Tuning a minibinder against a PIN domain protein

A leucine near the end of the target chain sits in a ring of binder residues, some pressing on its greasy side chain and others hydrogen-bonding to its backbone. It belongs to a PIN domain-containing protein from Gammaproteobacteria, and its partner is a helical minibinder of 64 residues.

Target sequence: MPKNLIVDTNLLLLWIIGSIDNGAHIRSSNRLKKFNYKDFQIVNTIIGTYDTLSITPYIATEISNLIDLNGYVKEQVFVRFQILLKDITAVKVIDTDIRADISGENFLNFGLTDNSLITLINDYFILTDDDKLCFILYSVNFDNVLQYKLVKNLSSNM

Starting binder: MTRAEEARERYQAFVDRHAPVISPHSREMIDEALEVALENDEMMEYFLEGKTPPEVLEIWRERQ

Backbone model:
Amino acid sequence: MPKNLIVDTNLLLLWIIGSIDNGAHIRSSNRLKKFNYKDFQIVNTIIGTYDTLSITPYIATEISNLIDLNGYVKEQVFVRFQILLKDITAVKVIDTDIRADISGENFLNFGLTDNSLITLINDYFILTDDDKLCFILYSVNFDNVLQYKLVKNLSSNM
Amino acid sequence: MTRAEEARERYQAFVDRHAPVISPHSREMIDEALEVALENDEMMEYFLEGKTPPEVLEIWRERQ
Repeated sequence: MPKNLIVDTNLLLLWIIGSIDNGAHIRSSNRLKKFNYKDFQIVNTIIGTYDTLSITPYIATEISNLIDLNGYVKEQVFVRFQILLKDITAVKVIDTDIRADISGENFLNFGLTDNSLITLINDYFILTDDDKLCFILYSVNFDNVLQYKLVKNLSSNM
Repeated sequence: MTRAEEARERYQAFVDRHAPVISPHSREMIDEALEVALENDEMMEYFLEGKTPPEVLEIWRERQ
């Protein structure tokens, strides 16, 4: 059965920015301050083992608005993101239903993007660093959750 | 399906899901958690209700 992965906004942004200049720009992003190149390598390794990387339009919108780099580096990030989204073999865009995605008891607490992931966990593996969201995702489809905190701990050689 | 068979299926699903990043040390920990669950009914119940192998092992070690 093909394994389809969604990477949430923060980790996908890390993956895109970290792919430029061997990760030199990760620490220049205020949003990515808690991550380093090792985190990029872990995310990149996970993405490489899945058959399909998928993105929602909501995640794509968030990425485009959250690039907090300047000048030429910002341009490289946007170009990389454009290339990624234009390559139908690199990423699949999920056909979301916004009227469905605003439904349910979790919409108030999580908003549109995260609420859509609560539905999508039934059909997609989801890699996220949001521990509060993971609590909900585990209750819906435990086997499809990749909680980044746990993933990072498992990669430790300690 | 027996409880032991279900536990081994959950163990294998966890290993398969995380395989690309599991260090050798972490693999030893995951293996130990399964052995604990197979020998201890309370830990088996945690495992079957969906706690991860690291979570089960942490609970076990805190109670020793």

That leucine is the target's Leu154. The site also takes in its hydrophobic neighbours Leu150 and Val151, the aromatic Tyr138 and Phe142, and the acidic Asp143. Each round changes the parent sequence, meaning the best binder so far, and is compared with it. All structures, and all verdicts on binding, are computed rather than measured.

What does Lys51→Met do to a binder loop where the lysine only grazes the target's Phe142? The change is predicted to be harmless but brings no gain, so the parent stays. Methionine finds no lasting contact, which suggests that this side chain contributes little to the interface.

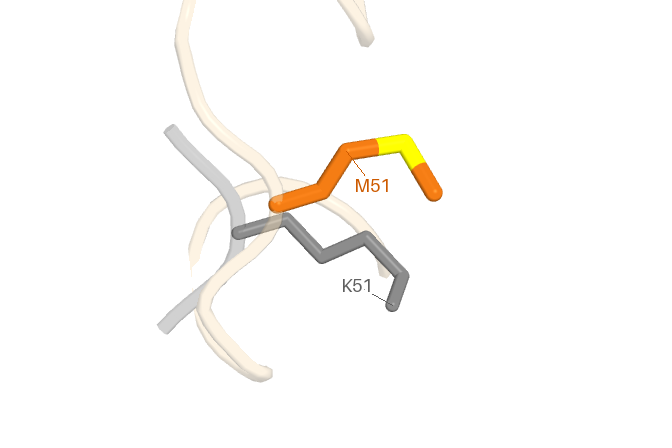
Lys51→Met, with the old side chain gray and the new one orange; target residues, blue in other close-ups, are too distant to appear. Dashes in these pictures mark polar contacts in a single prediction; the description keeps to bonds found in a majority of the models.

How about Arg27→Val, in the binder's second helix, where the arginine has no steady contact with the target? Predicted affinity falls, and the variant cannot be placed on the target with confidence. Contacts do not explain this, though valine's poor fit to helices may play a part.

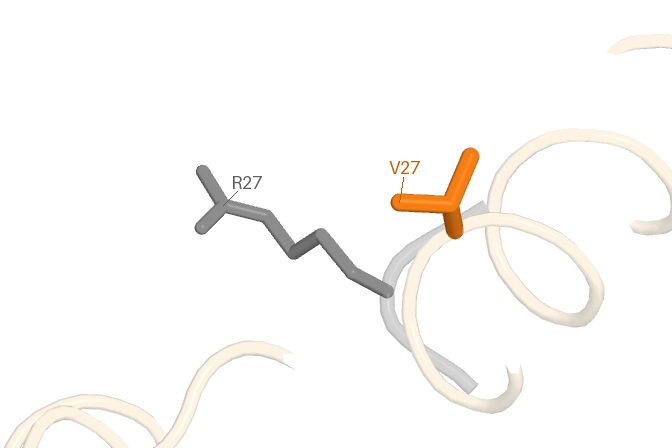
Arg27→Val, laid onto the earlier design's pose, with no target residue near enough to draw.

Next door, the binder's Ser26 rests against target Leu154 and hydrogen-bonds to its backbone. What comes of Ser26→Val? It is predicted to weaken binding, and no reliable bound arrangement emerges. Valine has no hydroxyl, so the loss of that hydrogen bond is a likely cause.

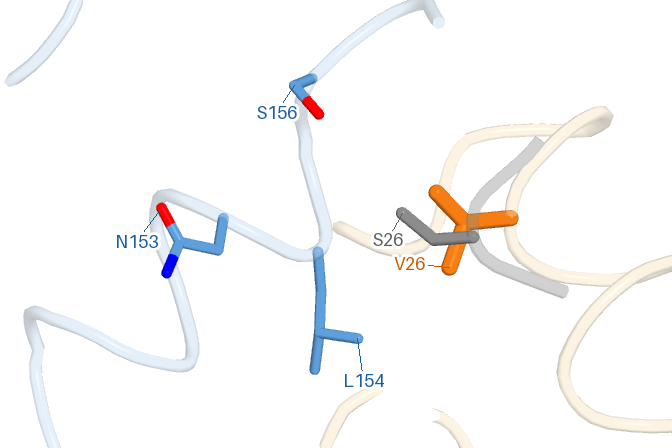
Ser26→Val beside target Asn153, Leu154 and Ser156.

What happens with Gly50→Glu, at a loop glycine that just brushes the target's Phe142? The change is predicted to destabilize the complex. The binder's placement becomes uncertain, but a long, charged side chain is plausibly a poor neighbour for this aromatic patch.

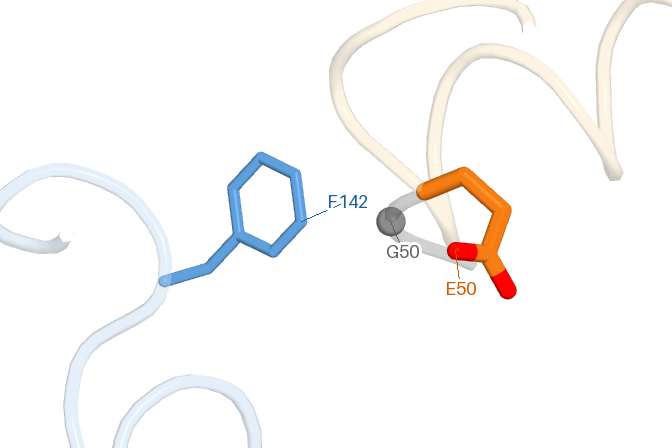
Gly50→Glu, laid onto the earlier design's pose, near target Phe142.

Arg17, in the binder's first helix, lies against target Phe125, Asp143 and Leu146, forms a salt bridge with Asp143, and hydrogen-bonds to the backbone of Asp143 and Val145. What does Arg17→Glu do? Predicted affinity falls, with no convincing bound structure. Glutamate cannot donate those hydrogen bonds, and it probably repels the aspartate that arginine attracts.

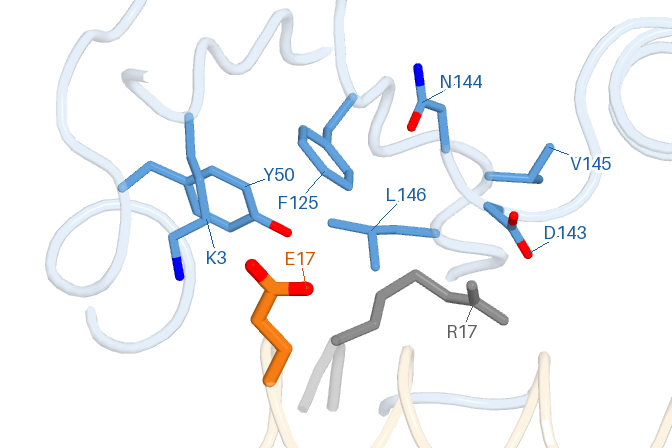
Arg17→Glu among target residues including Phe125, Asp143, Val145 and Leu146.

And Arg17→Ala + Thr52→Tyr, which alters the same arginine along with a loop threonine touching target Phe142 and Leu150? The pair is predicted to be harmful, and the binding geometry is left unresolved. Losing the arginine's network could be enough to account for this, but the two changes cannot be separated.

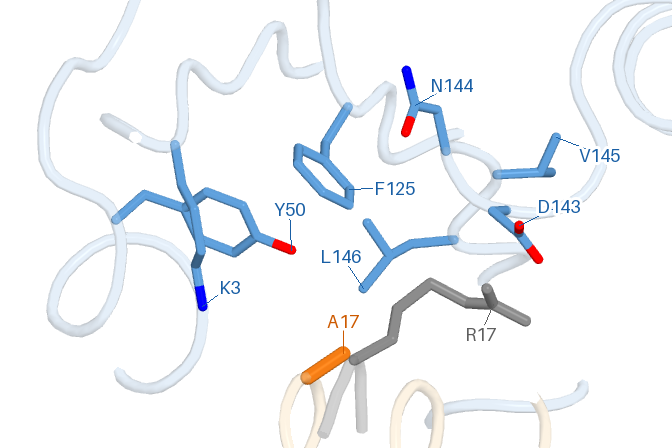
Arg17→Ala, laid onto the earlier design's pose, near target Phe125, Asp143, Val145 and Leu146.

The binder's Ile30, in the second helix, leans on target Leu154. What follows from Ile30→Val, which shortens it by one carbon? Predicted affinity rises sharply, and this becomes the parent sequence. Valine itself has no steady target contact, but the interface shifts around it. Binder Ile22 now meets Leu154, binder His18 reaches target Val151, and binder Val21 trades Val151 for target Thr45. Val21 also gives up a backbone hydrogen bond to target Ser155, and binder Thr52 leaves Leu150. The smaller side chain may let its neighbours settle more comfortably around the target helix.

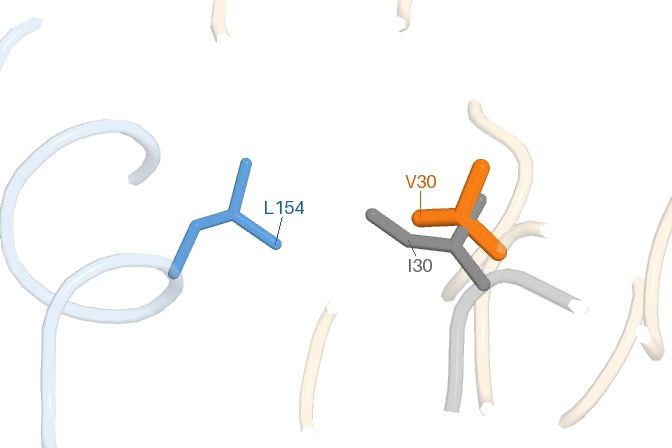
Ile30→Val next to target Leu154.

What about Ala13→Asn + Glu49→Gln, where the alanine skims target Asp143 from the first helix and the loop glutamate has no regular partner on the target? Together they are predicted to strengthen binding, and both are carried forward. Asn13 sits against Asp143 and hydrogen-bonds to it, while binder His18 picks up target Leu146 and binder Thr52 gains target Tyr138 and Leu150. An amide is a natural partner for a carboxylate, although this round alone cannot assign the credit.

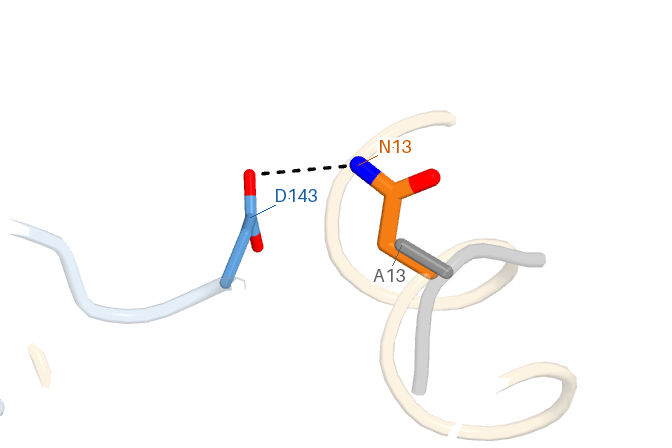
Ala13→Asn next to target Asp143.

How does the new parent respond to Arg17→Trp + Ile22→Ala? Here the arginine contacts target Phe125, Asp143 and Leu146 and bonds to the backbone of Phe142, Asp143 and Val145, while the isoleucine touches target Leu154. Predicted affinity falls steeply, and no trustworthy pose remains. The pair probably disrupts polar and hydrophobic contacts at once, with each change's share unknown.

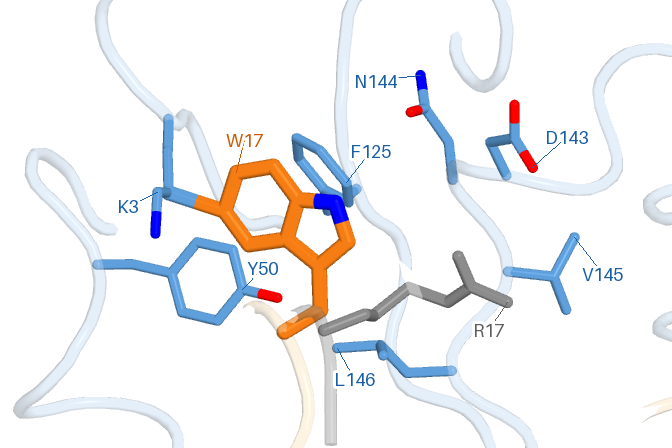
Arg17→Trp among target residues including Phe125, Asp143, Val145 and Leu146.

The binder's Gly50 still makes only glancing contact with target Phe142. What does Gly50→Ala bring? It is predicted to stabilize the complex and joins the parent sequence. The added methyl group rests on target Tyr138. Set beside the glutamate result, this suggests that the aromatic patch suits a small, nonpolar side chain.

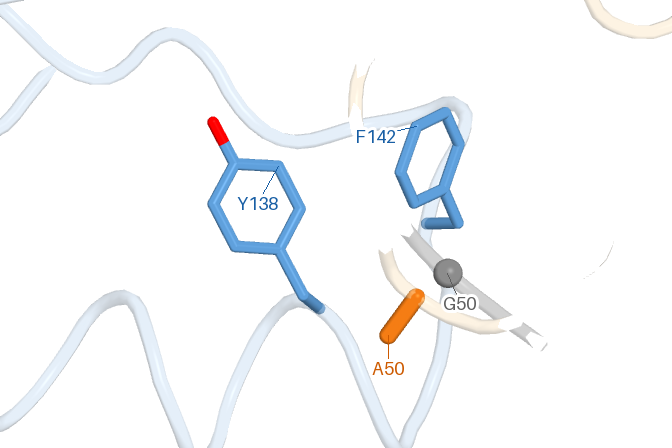
Gly50→Ala with target Tyr138 and Phe142.

What is the effect of Arg10→Val, at a first-helix arginine that lies against target Phe142? It is predicted to weaken binding. Valine makes no lasting target contact, and despite small gains elsewhere, binder His18 loses target Leu146 and binder Thr52 loses target Tyr138. Arginine's length likely lets it reach an aromatic ring that valine cannot.

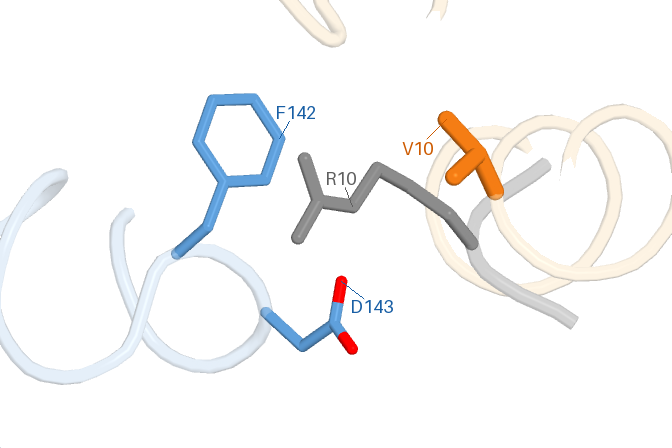
Arg10→Val with target Phe142 and Asp143.

How does Ser26→Val fare in the present parent, where the serine still touches target Leu154 and bonds to its backbone? It is predicted to be very harmful. This time a pose is available, and it shows valine scarcely reaching Leu154, with the hydrogen bond gone. Binder Phe14 also loses target Leu150, and a new salt bridge from binder Arg10 to target Asp143 apparently cannot compensate.

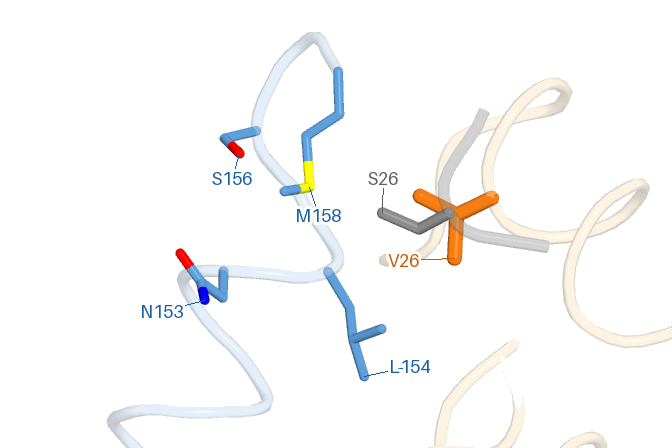
Ser26→Val with target Asn153, Leu154, Ser156 and Met158.

What if that serine on target Leu154 gives way to a larger hydroxyl-bearing residue, with Ser26→Tyr? Predicted affinity falls a long way. Tyrosine lies against target Leu154 and Met158 but makes no backbone hydrogen bond, and binder Phe14 again parts from target Leu150. A hydroxyl at the far end of a ring is probably too distant to do serine's job.

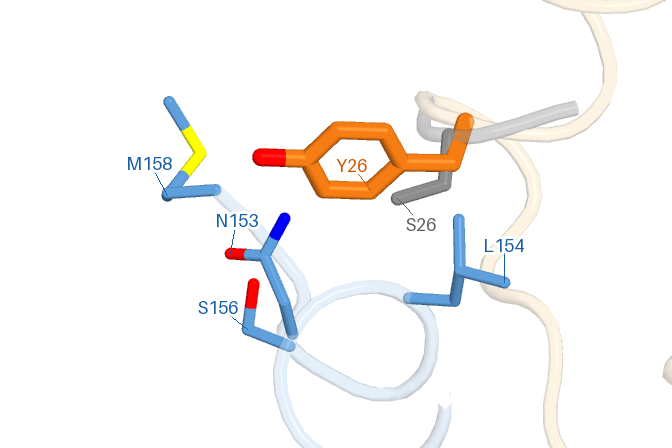
Ser26→Tyr with target Asn153, Leu154, Ser156 and Met158.

The binder's Ala50 touches target Tyr138, while its Arg63, in the fourth helix, has no steady target contact. Where does Ala50→Gly + Arg63→Gln lead? The combination is predicted to destabilize the complex. Glycine gives up Tyr138 and merely brushes Phe142. That agrees with the earlier gain from alanine alone, though an effect of Gln63 cannot be excluded.

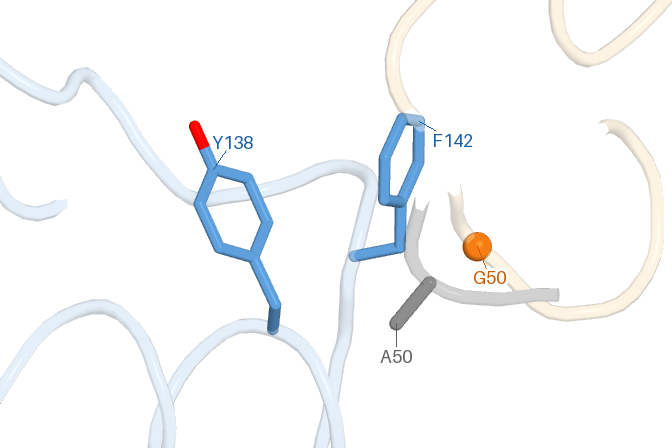
Ala50→Gly with target Tyr138 and Phe142.

What does Asn13→Thr do, given that the asparagine both touches and hydrogen-bonds to target Asp143? Predicted affinity falls. Threonine keeps the touch but not the bond, and binder His18 slips away from target Leu146 and Val151. This single change supports a role for Asn13, whose longer amide seems better placed to reach the carboxylate.

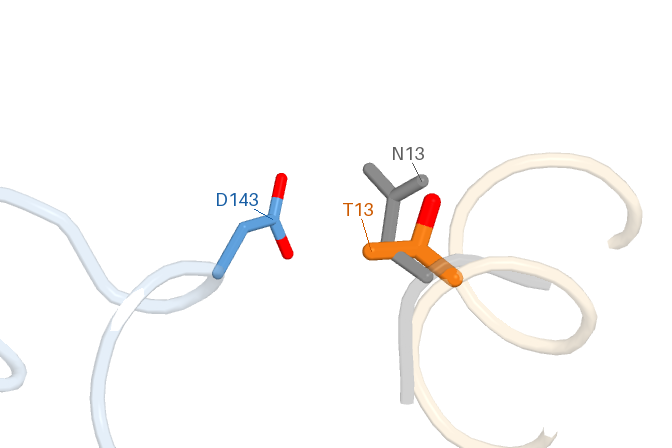
Asn13→Thr next to target Asp143.

Ser23, in a binder loop, pairs its backbone with that of target Leu154, makes further hydrogen bonds to the backbone of Leu154 and Ser156, and touches Asn157. What happens with Ser23→Tyr? It is predicted to weaken binding greatly. The backbone pairing survives and the ring lies along target Ser155, Ser156 and Asn157, but the side-chain hydrogen bonds vanish. Extra surface contact appears to be a poor substitute for a well-placed hydroxyl.

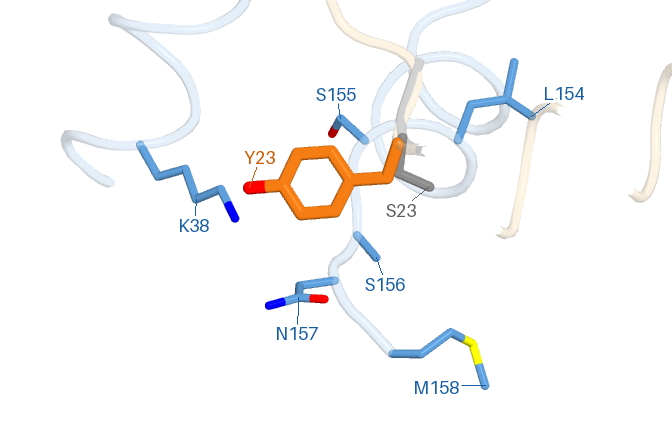
Ser23→Tyr with target Lys38 and the stretch from Leu154 to Met158.

The binder's His18 nestles among target Leu146, Val151 and Leu154. How does His18→Tyr compare? The change is predicted to be harmful. Tyrosine keeps those contacts, adds target Leu150 and hydrogen-bonds to the backbone of Val145 and Gln147, so its own contacts do not explain the result. Binder Val21 does lose target Thr45, hinting that the larger ring may nudge the adjoining loop.

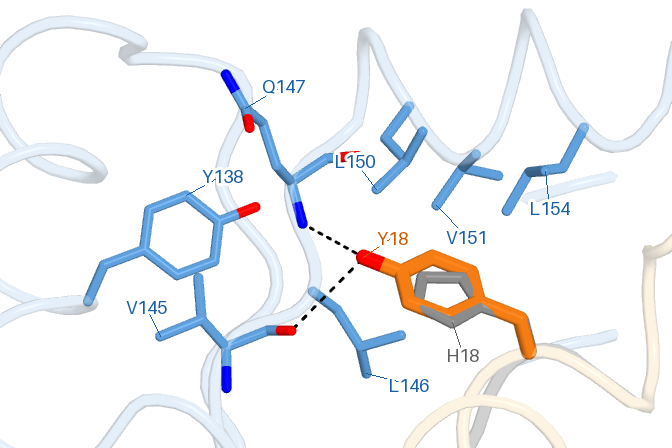
His18→Tyr among target residues including Val145, Leu146, Gln147, Leu150, Val151 and Leu154.

What of Ser26→Phe, which puts a plain aromatic ring in place of the serine bonded to target Leu154? Predicted affinity falls. Phenylalanine contacts target Asn153 and Leu154 without forming the backbone hydrogen bond. Valine, tyrosine and phenylalanine all lack that bond, making its loss the simplest shared explanation.

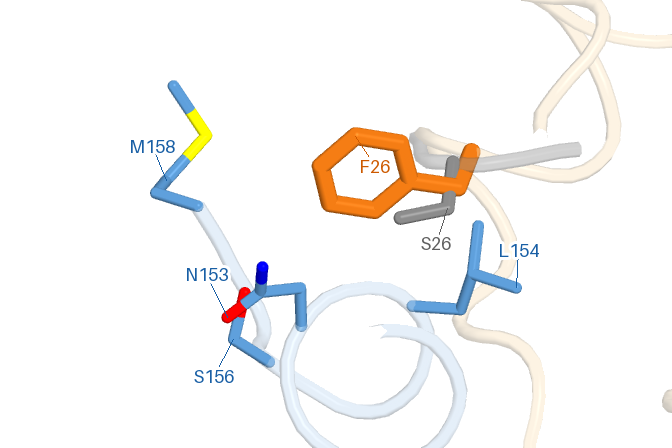
Ser26→Phe with target Asn153, Leu154, Ser156 and Met158.

How does His18→Ile play out, with a branched hydrocarbon replacing the ring that touches target Leu146, Val151 and Leu154? It is predicted to destabilize the complex severely. Isoleucine loses Leu146 and only skims the other two. Along with the tyrosine result, this suggests that histidine's flat shape and moderate size matter more here than greasiness.

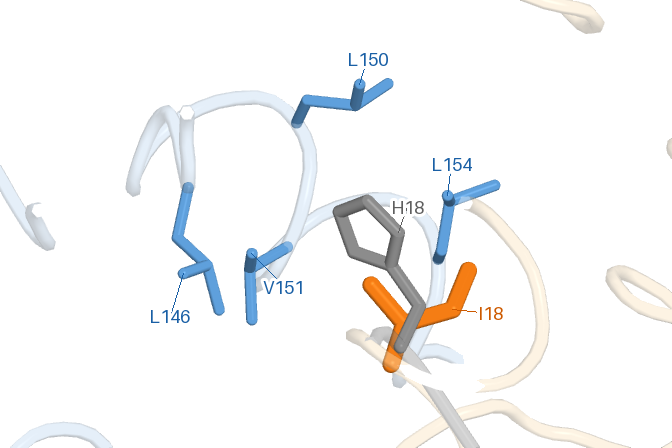
His18→Ile with target Leu146, Leu150, Val151 and Leu154.

The best design in the series carries Ala13→Asn + Ile30→Val + Glu49→Gln + Gly50→Ala. Its predicted binding is far stronger than that of the starting binder, and its interface is modelled with confidence.

Final binder: MTRAEEARERYQNFVDRHAPVISPHSREMVDEALEVALENDEMMEYFLQAKTPPEVLEIWRERQ

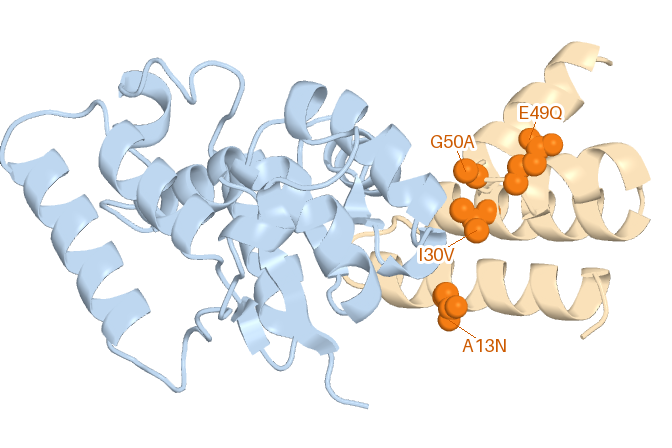
The whole final complex, with the target pale blue, the binder pale orange and the side chains that differ from the start as orange spheres.

The predictions favor a binder that holds the target's Leu154 by both side chain and backbone. Binder Phe14, His18 and Ile22 supply the packing, with histidine preferred over tyrosine or isoleucine at position 18. Binder Ser23 and Ser26 supply small hydroxyls for the target backbone. At nearby binder position 30, valine is strongly preferred to isoleucine, even though it has no steady contact of its own.

Around the target's Asp143, the models favor hydrogen-bond donors with enough reach, namely binder Arg17 and Asn13. The target's aromatic Tyr138 and Phe142 are best met by a long Arg10, a small nonpolar Ala50 and Thr52, while binder Pro20 and Val21 cover target Thr49 and Thr45 on another helix. The predictions argue against acidic residues at binder positions 17 and 50, valine at 10 and 27, and any trade of the two serines' hydrogen bonds for bulk.